An isoleucine, set on a helix among acidic and basic side chains, marks the binding site considered here on a Klebsiella GGDEF domain-containing protein. The starting design is a 93-residue minibinder that meets this site with its third and fourth helices.

Target sequence: MENFEQKMESAFRATRKKRIHSYLMLIDVDNFKKINDTYGHEVGDAVLSRISTILRECAGEKDVPARFGGDELAIIVNNSNSKLVIAMVDIIQEKIKDLSLPSHKDMYCTVSIGISCAENKESIIEWIKEADQMLYEVKRNGKNGYCMPNN

Starting binder: MKLSLKDITEESLEKILDSPKVEKIIDKYGRNKIKSAFEIIFEVLKNELGDDRDPEDALDEQEDEVKEILEEQFGLDGELVFEALKEAVRKLR

Modelled complex:
Amino acid sequence: MENFEQKMESAFRATRKKRIHSYLMLIDVDNFKKINDTYGHEVGDAVLSRISTILRECAGEKDVPARFGGDELAIIVNNSNSKLVIAMVDIIQEKIKDLSLPSHKDMYCTVSIGISCAENKESIIEWIKEADQMLYEVKRNGKNGYCMPNN
Amino acid sequence: MKLSLKDITEESLEKILDSPKVEKIIDKYGRNKIKSAFEIIFEVLKNELGDDRDPEDALDEQEDEVKEILEEQFGLDGELVFEALKEAVRKLR
Repeated sequence: MENFEQKMESAFRATRKKRIHSYLMLIDVDNFKKINDTYGHEVGDAVLSRISTILRECAGEKDVPARFGGDELAIIVNNSNSKLVIAMVDIIQEKIKDLSLPSHKDMYCTVSIGISCAENKESIIEWIKEADQMLYEVKRNGKNGYCMPNN
Repeated sequence: MKLSLKDITEESLEKILDSPKVEKIIDKYGRNKIKSAFEIIFEVLKNELGDDRDPEDALDEQEDEVKEILEEQFGLDGELVFEALKEAVRKLR
């Protein structure tokens, strides 16, 4: 019963200091359909599994990585600040650019990341919506990057 | 050879993790946790101080912040791990 939505609700309620907050990252694999079309769905699934492993490796003990449906990934970064979140995003982007599959070493993939802080949101819906808007902005502006509001 | 923060790559980090200076903290906390902590620290230092800074100088300049990250974000012994990291960075020269 401790699913991602419950973890979001817990993080949303726990915020006390403005410098230490919870952040939502929404992560999409860029051009995932093209990866599947070029290399097959088995490779696409391997890419998602490897990215999920990267997210778990980057996640601290309090953080909550998750995978939704096909190509959607997320992480709740608890008790953090914008400085640490940006550092984590930079590391995630680097590890994904260096991602290699044994049977397809020439494959290249990137991700787009939308980030939102729970602070000053009226609801979890607003928190998700802002992260989703940030993800949309990355995709509109060339993919392979991240976006966070007012920073 | 002059060492700077931009030279802390995956290869350099593995050398830091293989150093005898960090052996005890790796035995206590696990290699993956220590690797993740060091990655975050160097990325924060690069973002705050710039890529061209000497890594040992950067650690010394931001000692309190580095210890806080180690303790608050990773649950590590800040004093012990900070000193181990600094000593391991010295050996890269």

Every structure and binding outcome below is computed, and none has been measured. Each mutant is made from, and compared with, the best design so far, called the parent sequence. Mutations are always in the binder, and the residues they contact belong to the target.

## Mutant 1: K33N and E48K

On helix 3, K33 and E48 form salt bridges with target E61 and K83, respectively. The K33N/E48K form is predicted to perform far worse than the parent sequence. It has no reliable pose. Losing both bridges and placing a lysine near K83 could explain this, but neither mutation is isolated.

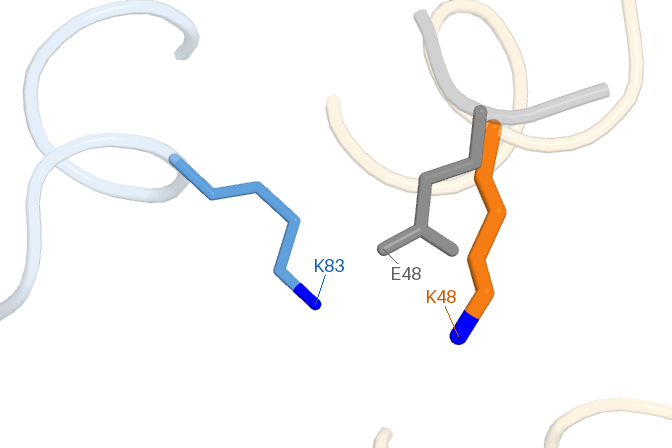
E48K is shown with target K83, with the old side chain in gray, the new one in orange and the target residue in blue. In every panel, a dashed line is a polar contact in that particular model; some don't hold up in repeat predictions, and the text doesn't count them.

## Mutant 2: K33R

K33R alone replaces the lysine paired with target E61. In this binder, it leaves predicted binding essentially unchanged. Arginine forms the same bridge, so either long, positive side chain appears adequate. The parent sequence is kept.

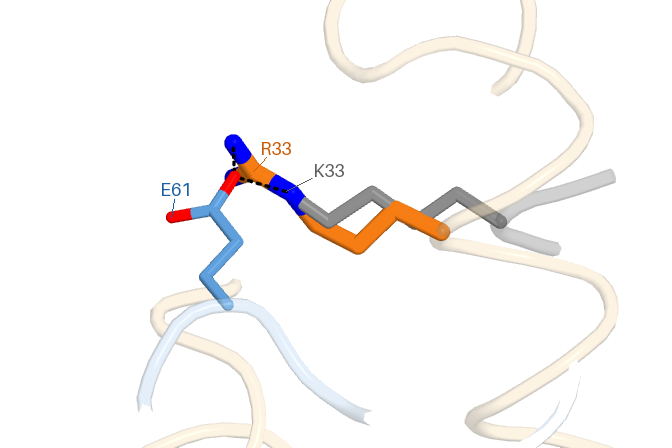
K33R is shown with target E61.

## Mutant 3: I69M

I69, on helix 4, rests against target L84. The computed effect of I69M on binding is neutral, and it is not adopted. Methionine still covers L84, probably serving the same hydrophobic role, while binder V44 loses contact with K83.

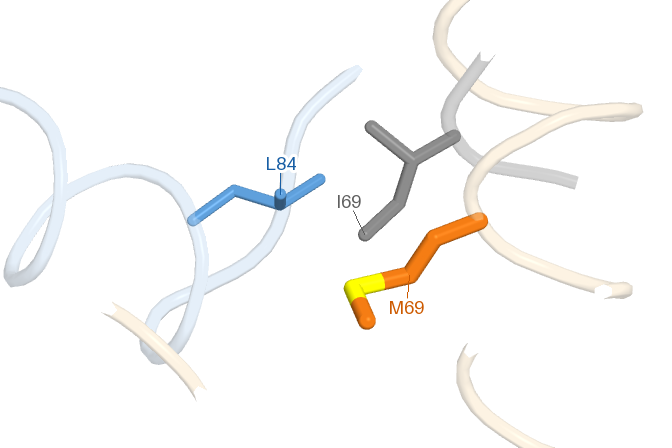
I69M is shown with target L84.

## Mutant 4: K33Y and S36A

These mutations remove the bridge to target E61 and a helix 3 serine that grazes E57. The variant is predicted to perform far worse than the parent sequence. The model cannot place it with confidence. Lost charge at position 33 is a possible cause, as in mutant 1, although S36A may contribute.

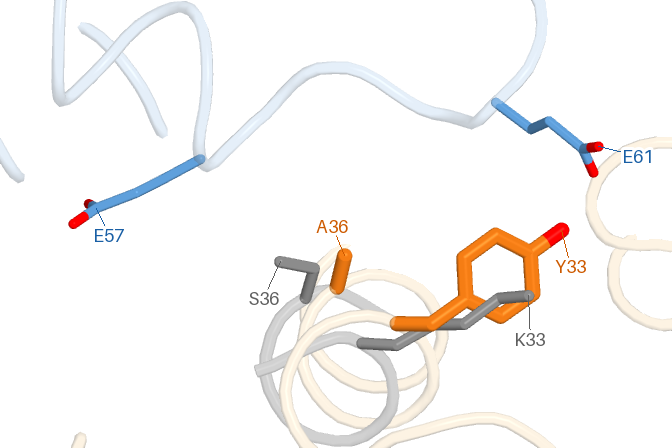
K33Y and S36A are shown with target E57 and E61.

## Mutant 5: E43N

E43, on helix 3, lies against target A87, D90 and I91, its negative charge close to that of D90. If E43N is introduced, the parent sequence is expected to remain by far the better binder. No dependable pose emerges. Asparagine removes the repulsion but is shorter, suggesting that the packing of a long side chain matters more.

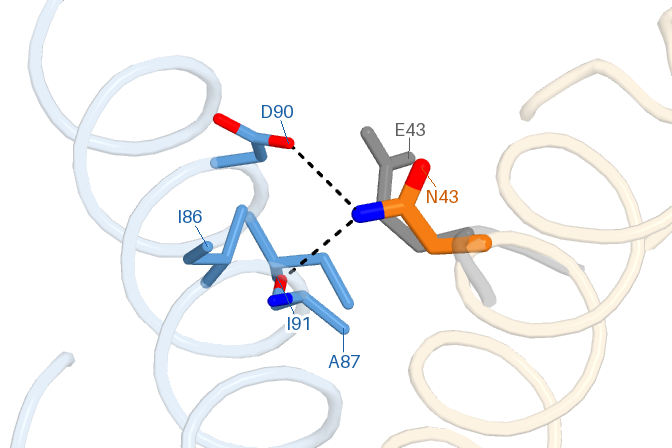
E43N is shown with target I86, A87, D90 and I91.

## Mutant 6: E43R and E65L

The glutamate beside target D90 changes together with E65, which bridges from helix 4 to K83. This form is predicted to perform on a par with the parent sequence, which is kept. R43 preserves the packing and adds a salt bridge to E94, whereas L65 merely brushes N81. Binder V44 shifts from K83 to A87. One bridge gained may offset one lost.

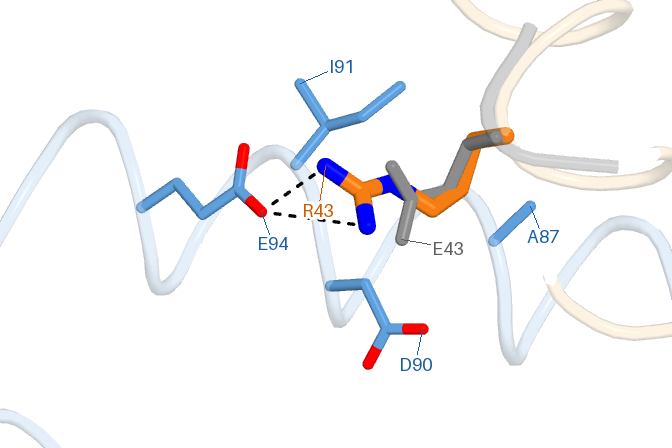
E43R is shown with target A87, D90, I91 and E94.

## Mutant 7: S36A and E65K

S36 lightly contacts target E57, and E65 pairs with K83. Together, S36A and E65K sharply reduce predicted binding. The pose becomes uncertain. K65 may repel K83, but S36A also appears in mutant 4, so neither can be blamed alone.

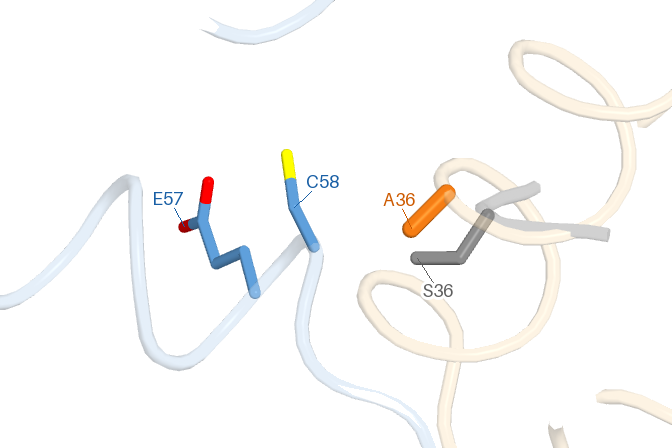
S36A is shown with target E57 and C58.

## Mutant 8: E39L

E39, on helix 3, forms a salt bridge with target K95. The modelled effect of E39L on binding is neutral, and the parent sequence stays. Leucine only skims I91, so the bridge seems dispensable in this setting.

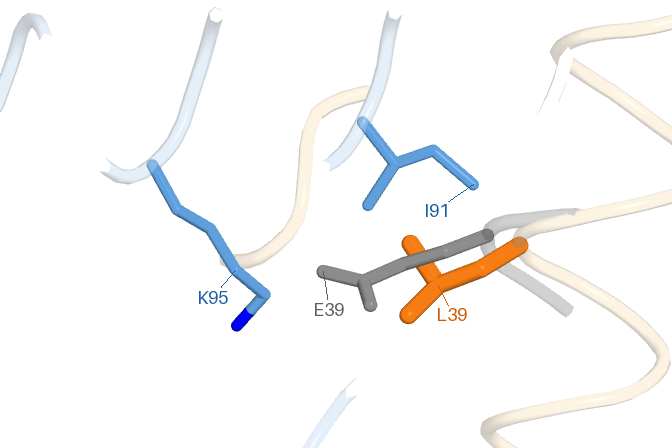
E39L is shown with target I91 and K95.

## Mutant 9: E43Y and I69T

E43 covers target A87, D90 and I91, while I69 covers L84. The E43Y/I69T variant is predicted to perform worse than the parent sequence. Its placement is unresolved. A rigid ring may fit poorly at position 43, or the small, polar threonine may leave L84 exposed.

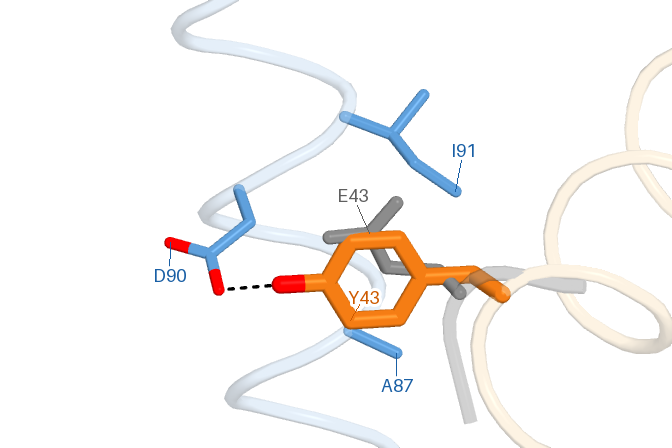
E43Y is shown with target A87, D90 and I91.

## Mutant 10: S36T and I69L

S36 hardly reaches target E57, and I69 sits on L84. With S36T and I69L, the parent sequence is expected to be matched, and it is retained. T36 packs against E57 and C58, L69 keeps L84, and binder Q73 gains contacts with G60 and E61. The N47 hydrogen bond to target D90 and the E65 bridge to K83 disappear, perhaps cancelling those gains.

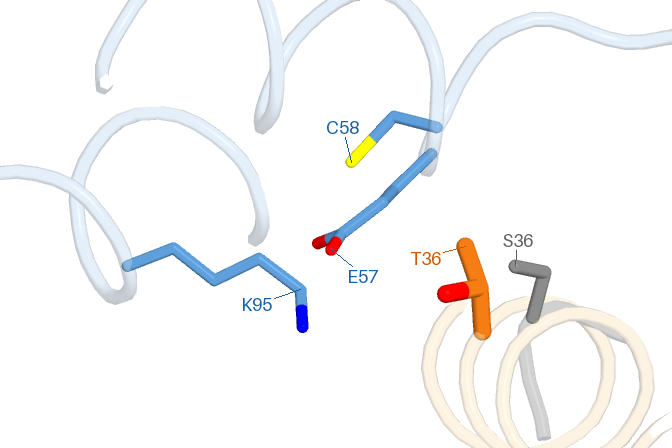
S36T is shown with target E57, C58 and K95.

## Mutant 11: E23Q and E43R

E23, on helix 2, has no persistent target contact, whereas E43 lies against A87, D90 and I91. This form is predicted to perform better and becomes the parent sequence. Q23 also makes no lasting contact, while R43 keeps the packing and bridges to E94. Exchanging repulsion for attraction is the likely benefit, now with E65 intact, although a contribution from E23Q cannot be excluded.

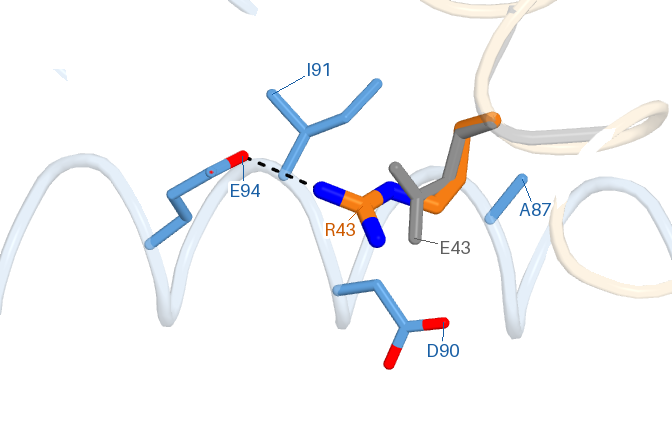
E43R is shown with target A87, D90, I91 and E94.

## Mutant 12: N32G

N32, on helix 3, makes no consistent contact with the target. N32G does not appreciably alter predicted binding and is not carried forward. Glycine likewise touches nothing steadily, which probably explains the tolerance, though binder I40 loses contact with A87.

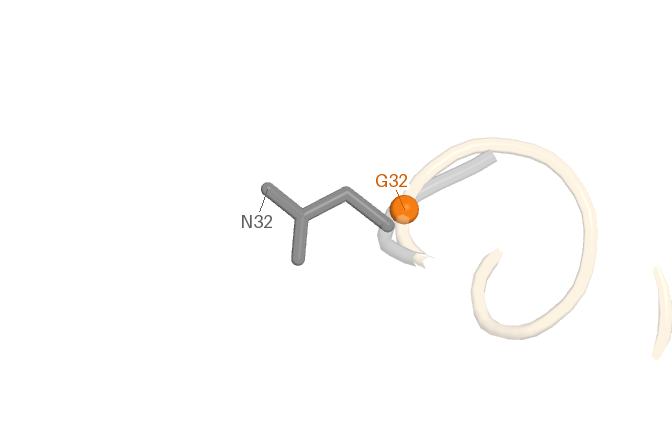
N32G is shown with no target residue near enough to draw.

## Mutant 13: E72H

E72, on helix 4, only grazes target N79. The predicted effect of E72H on binding is neutral, so the parent sequence stands. H72 makes a backbone hydrogen bond with N79, apparently too little to matter.

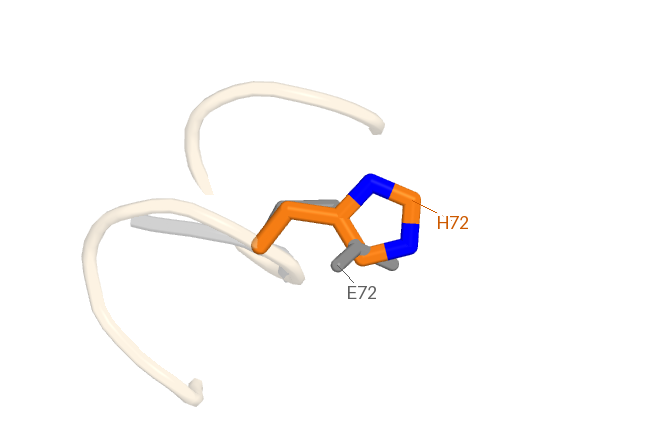
E72H is shown with no target residue close enough to include.

## Mutant 14: Q73F

Q73, on helix 4, hydrogen-bonds to the backbone of target N79 and packs against L84. The Q73F variant is predicted to perform far better and becomes the parent sequence. F73 lies on C58, A59 and G60, and its backbone bonds to that of E61. These small residues probably leave room for a broad, nonpolar ring.

The wider interface also rearranges. Binder N32 now hydrogen-bonds to target E57, and K33 to the R56 backbone, while I40, V44 and N47 lose their respective contacts with A87, K83 and D90.

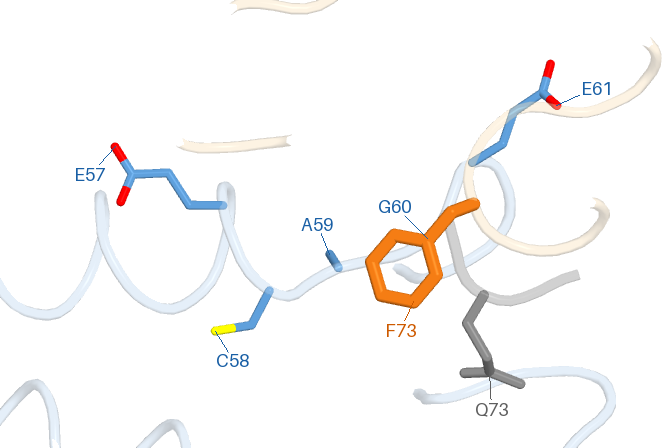
Q73F is shown with target E57, C58, A59, G60 and E61, with the old binder laid onto the new pose.

## Mutant 15: E39R and E65N

E39 now packs against target I91 as well as bridging to K95, and E65 pairs with K83. If E39R and E65N are introduced, the parent sequence is expected to be much the better binder. No trustworthy pose is found. Earlier mutants tolerate losing either bridge, so losing both, or placing arginine near K95, may be responsible.

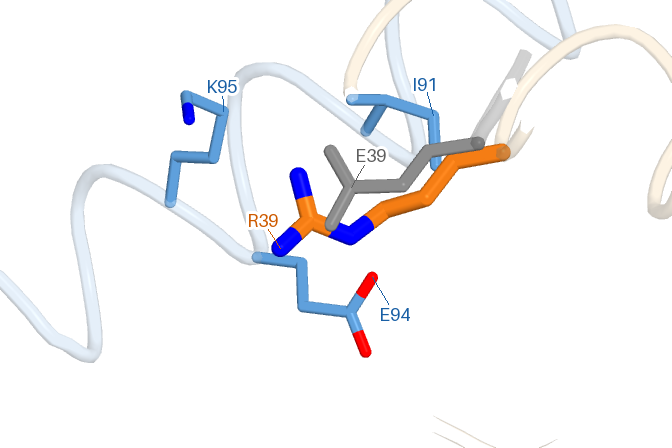
E39R is shown with target I91, E94 and K95.

## Mutant 16: E72H

In the present parent sequence, E72 packs against and hydrogen-bonds to target N79, and shares a backbone hydrogen bond with E61. The E72H form is predicted to perform better and is adopted. H72 keeps the backbone bond, hydrogen-bonds to D63 and packs against D63 and L84. Binder I40 regains A87, though S36, V44 and F73 each lose a contact. The contrast with mutant 13 suggests that the rearrangement accompanying Q73F brings D63 within reach, an acid better suited to histidine than to glutamate.

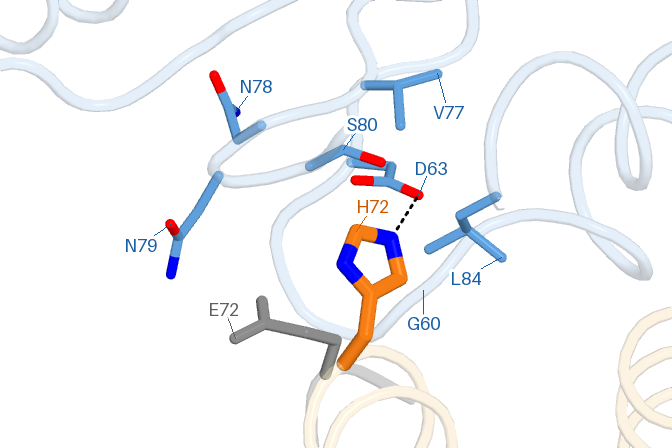
E72H is shown with target G60, D63, V77, N78, N79, S80 and L84.

## Mutant 17: K33G and F73H

K33 hydrogen-bonds to the backbone of target R56 and A59, while F73 covers A59 and G60. K33G with F73H reduces predicted binding and is not kept. G33 only brushes E57. H73 retains G60 and the E61 backbone bond and adds a hydrogen bond to the C58 backbone, but leaves A59, while binder I40 loses A87. Either the missing lysine or the more polar ring could account for the decline.

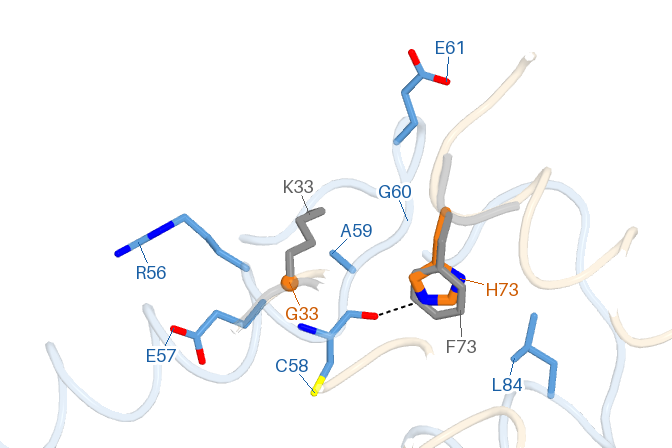
F73H and K33G are shown with target R56, E57, C58, A59, G60, E61 and L84.

## What the target asks of a binder

The best design is mutant 16, carrying E23Q, E43R, E72H and Q73F. Its modelled interface is confident, and it is predicted to bind far better than the starting design.

Final binder: MKLSLKDITEESLEKILDSPKVQKIIDKYGRNKIKSAFEIIFRVLKNELGDDRDPEDALDEQEDEVKEILEHFFGLDGELVFEALKEAVRKLR

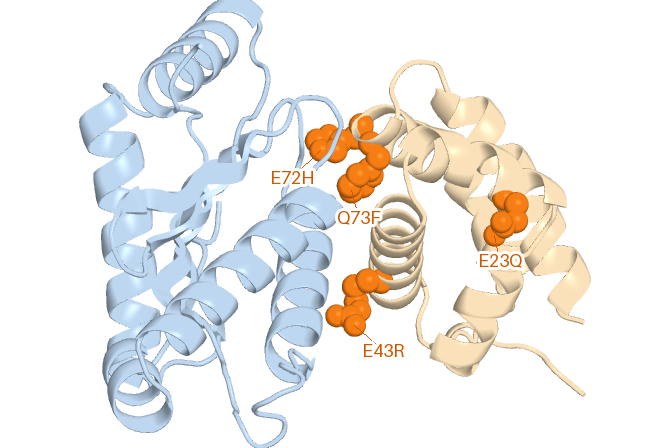
The final complex is shown with the target in pale blue, the binder in pale orange and side chains that differ from the start as orange spheres.

The predictions favor a nonpolar center, with binder I40 against target C58, A87, M88 and I91, and isoleucine or a similar hydrophobic residue at position 69 over L84. Along the target loop, they favor phenylalanine at 73 over A59 and G60 and, with it, histidine at 72 beside D63. The binder backbone at 72, 73 and 75 hydrogen-bonds to E61.

Around this center, they favor a long, positive side chain at 43 for target D90 and E94, lysine at 33 for the R56 and A59 backbone, and glutamate at 48 for K83. They disfavor asparagine at 43. With less certainty, because these mutations occur only in pairs, they also argue against removing the charge at 33, alanine at 36, tyrosine at 43, threonine at 69, and positive residues facing target K83 or K95.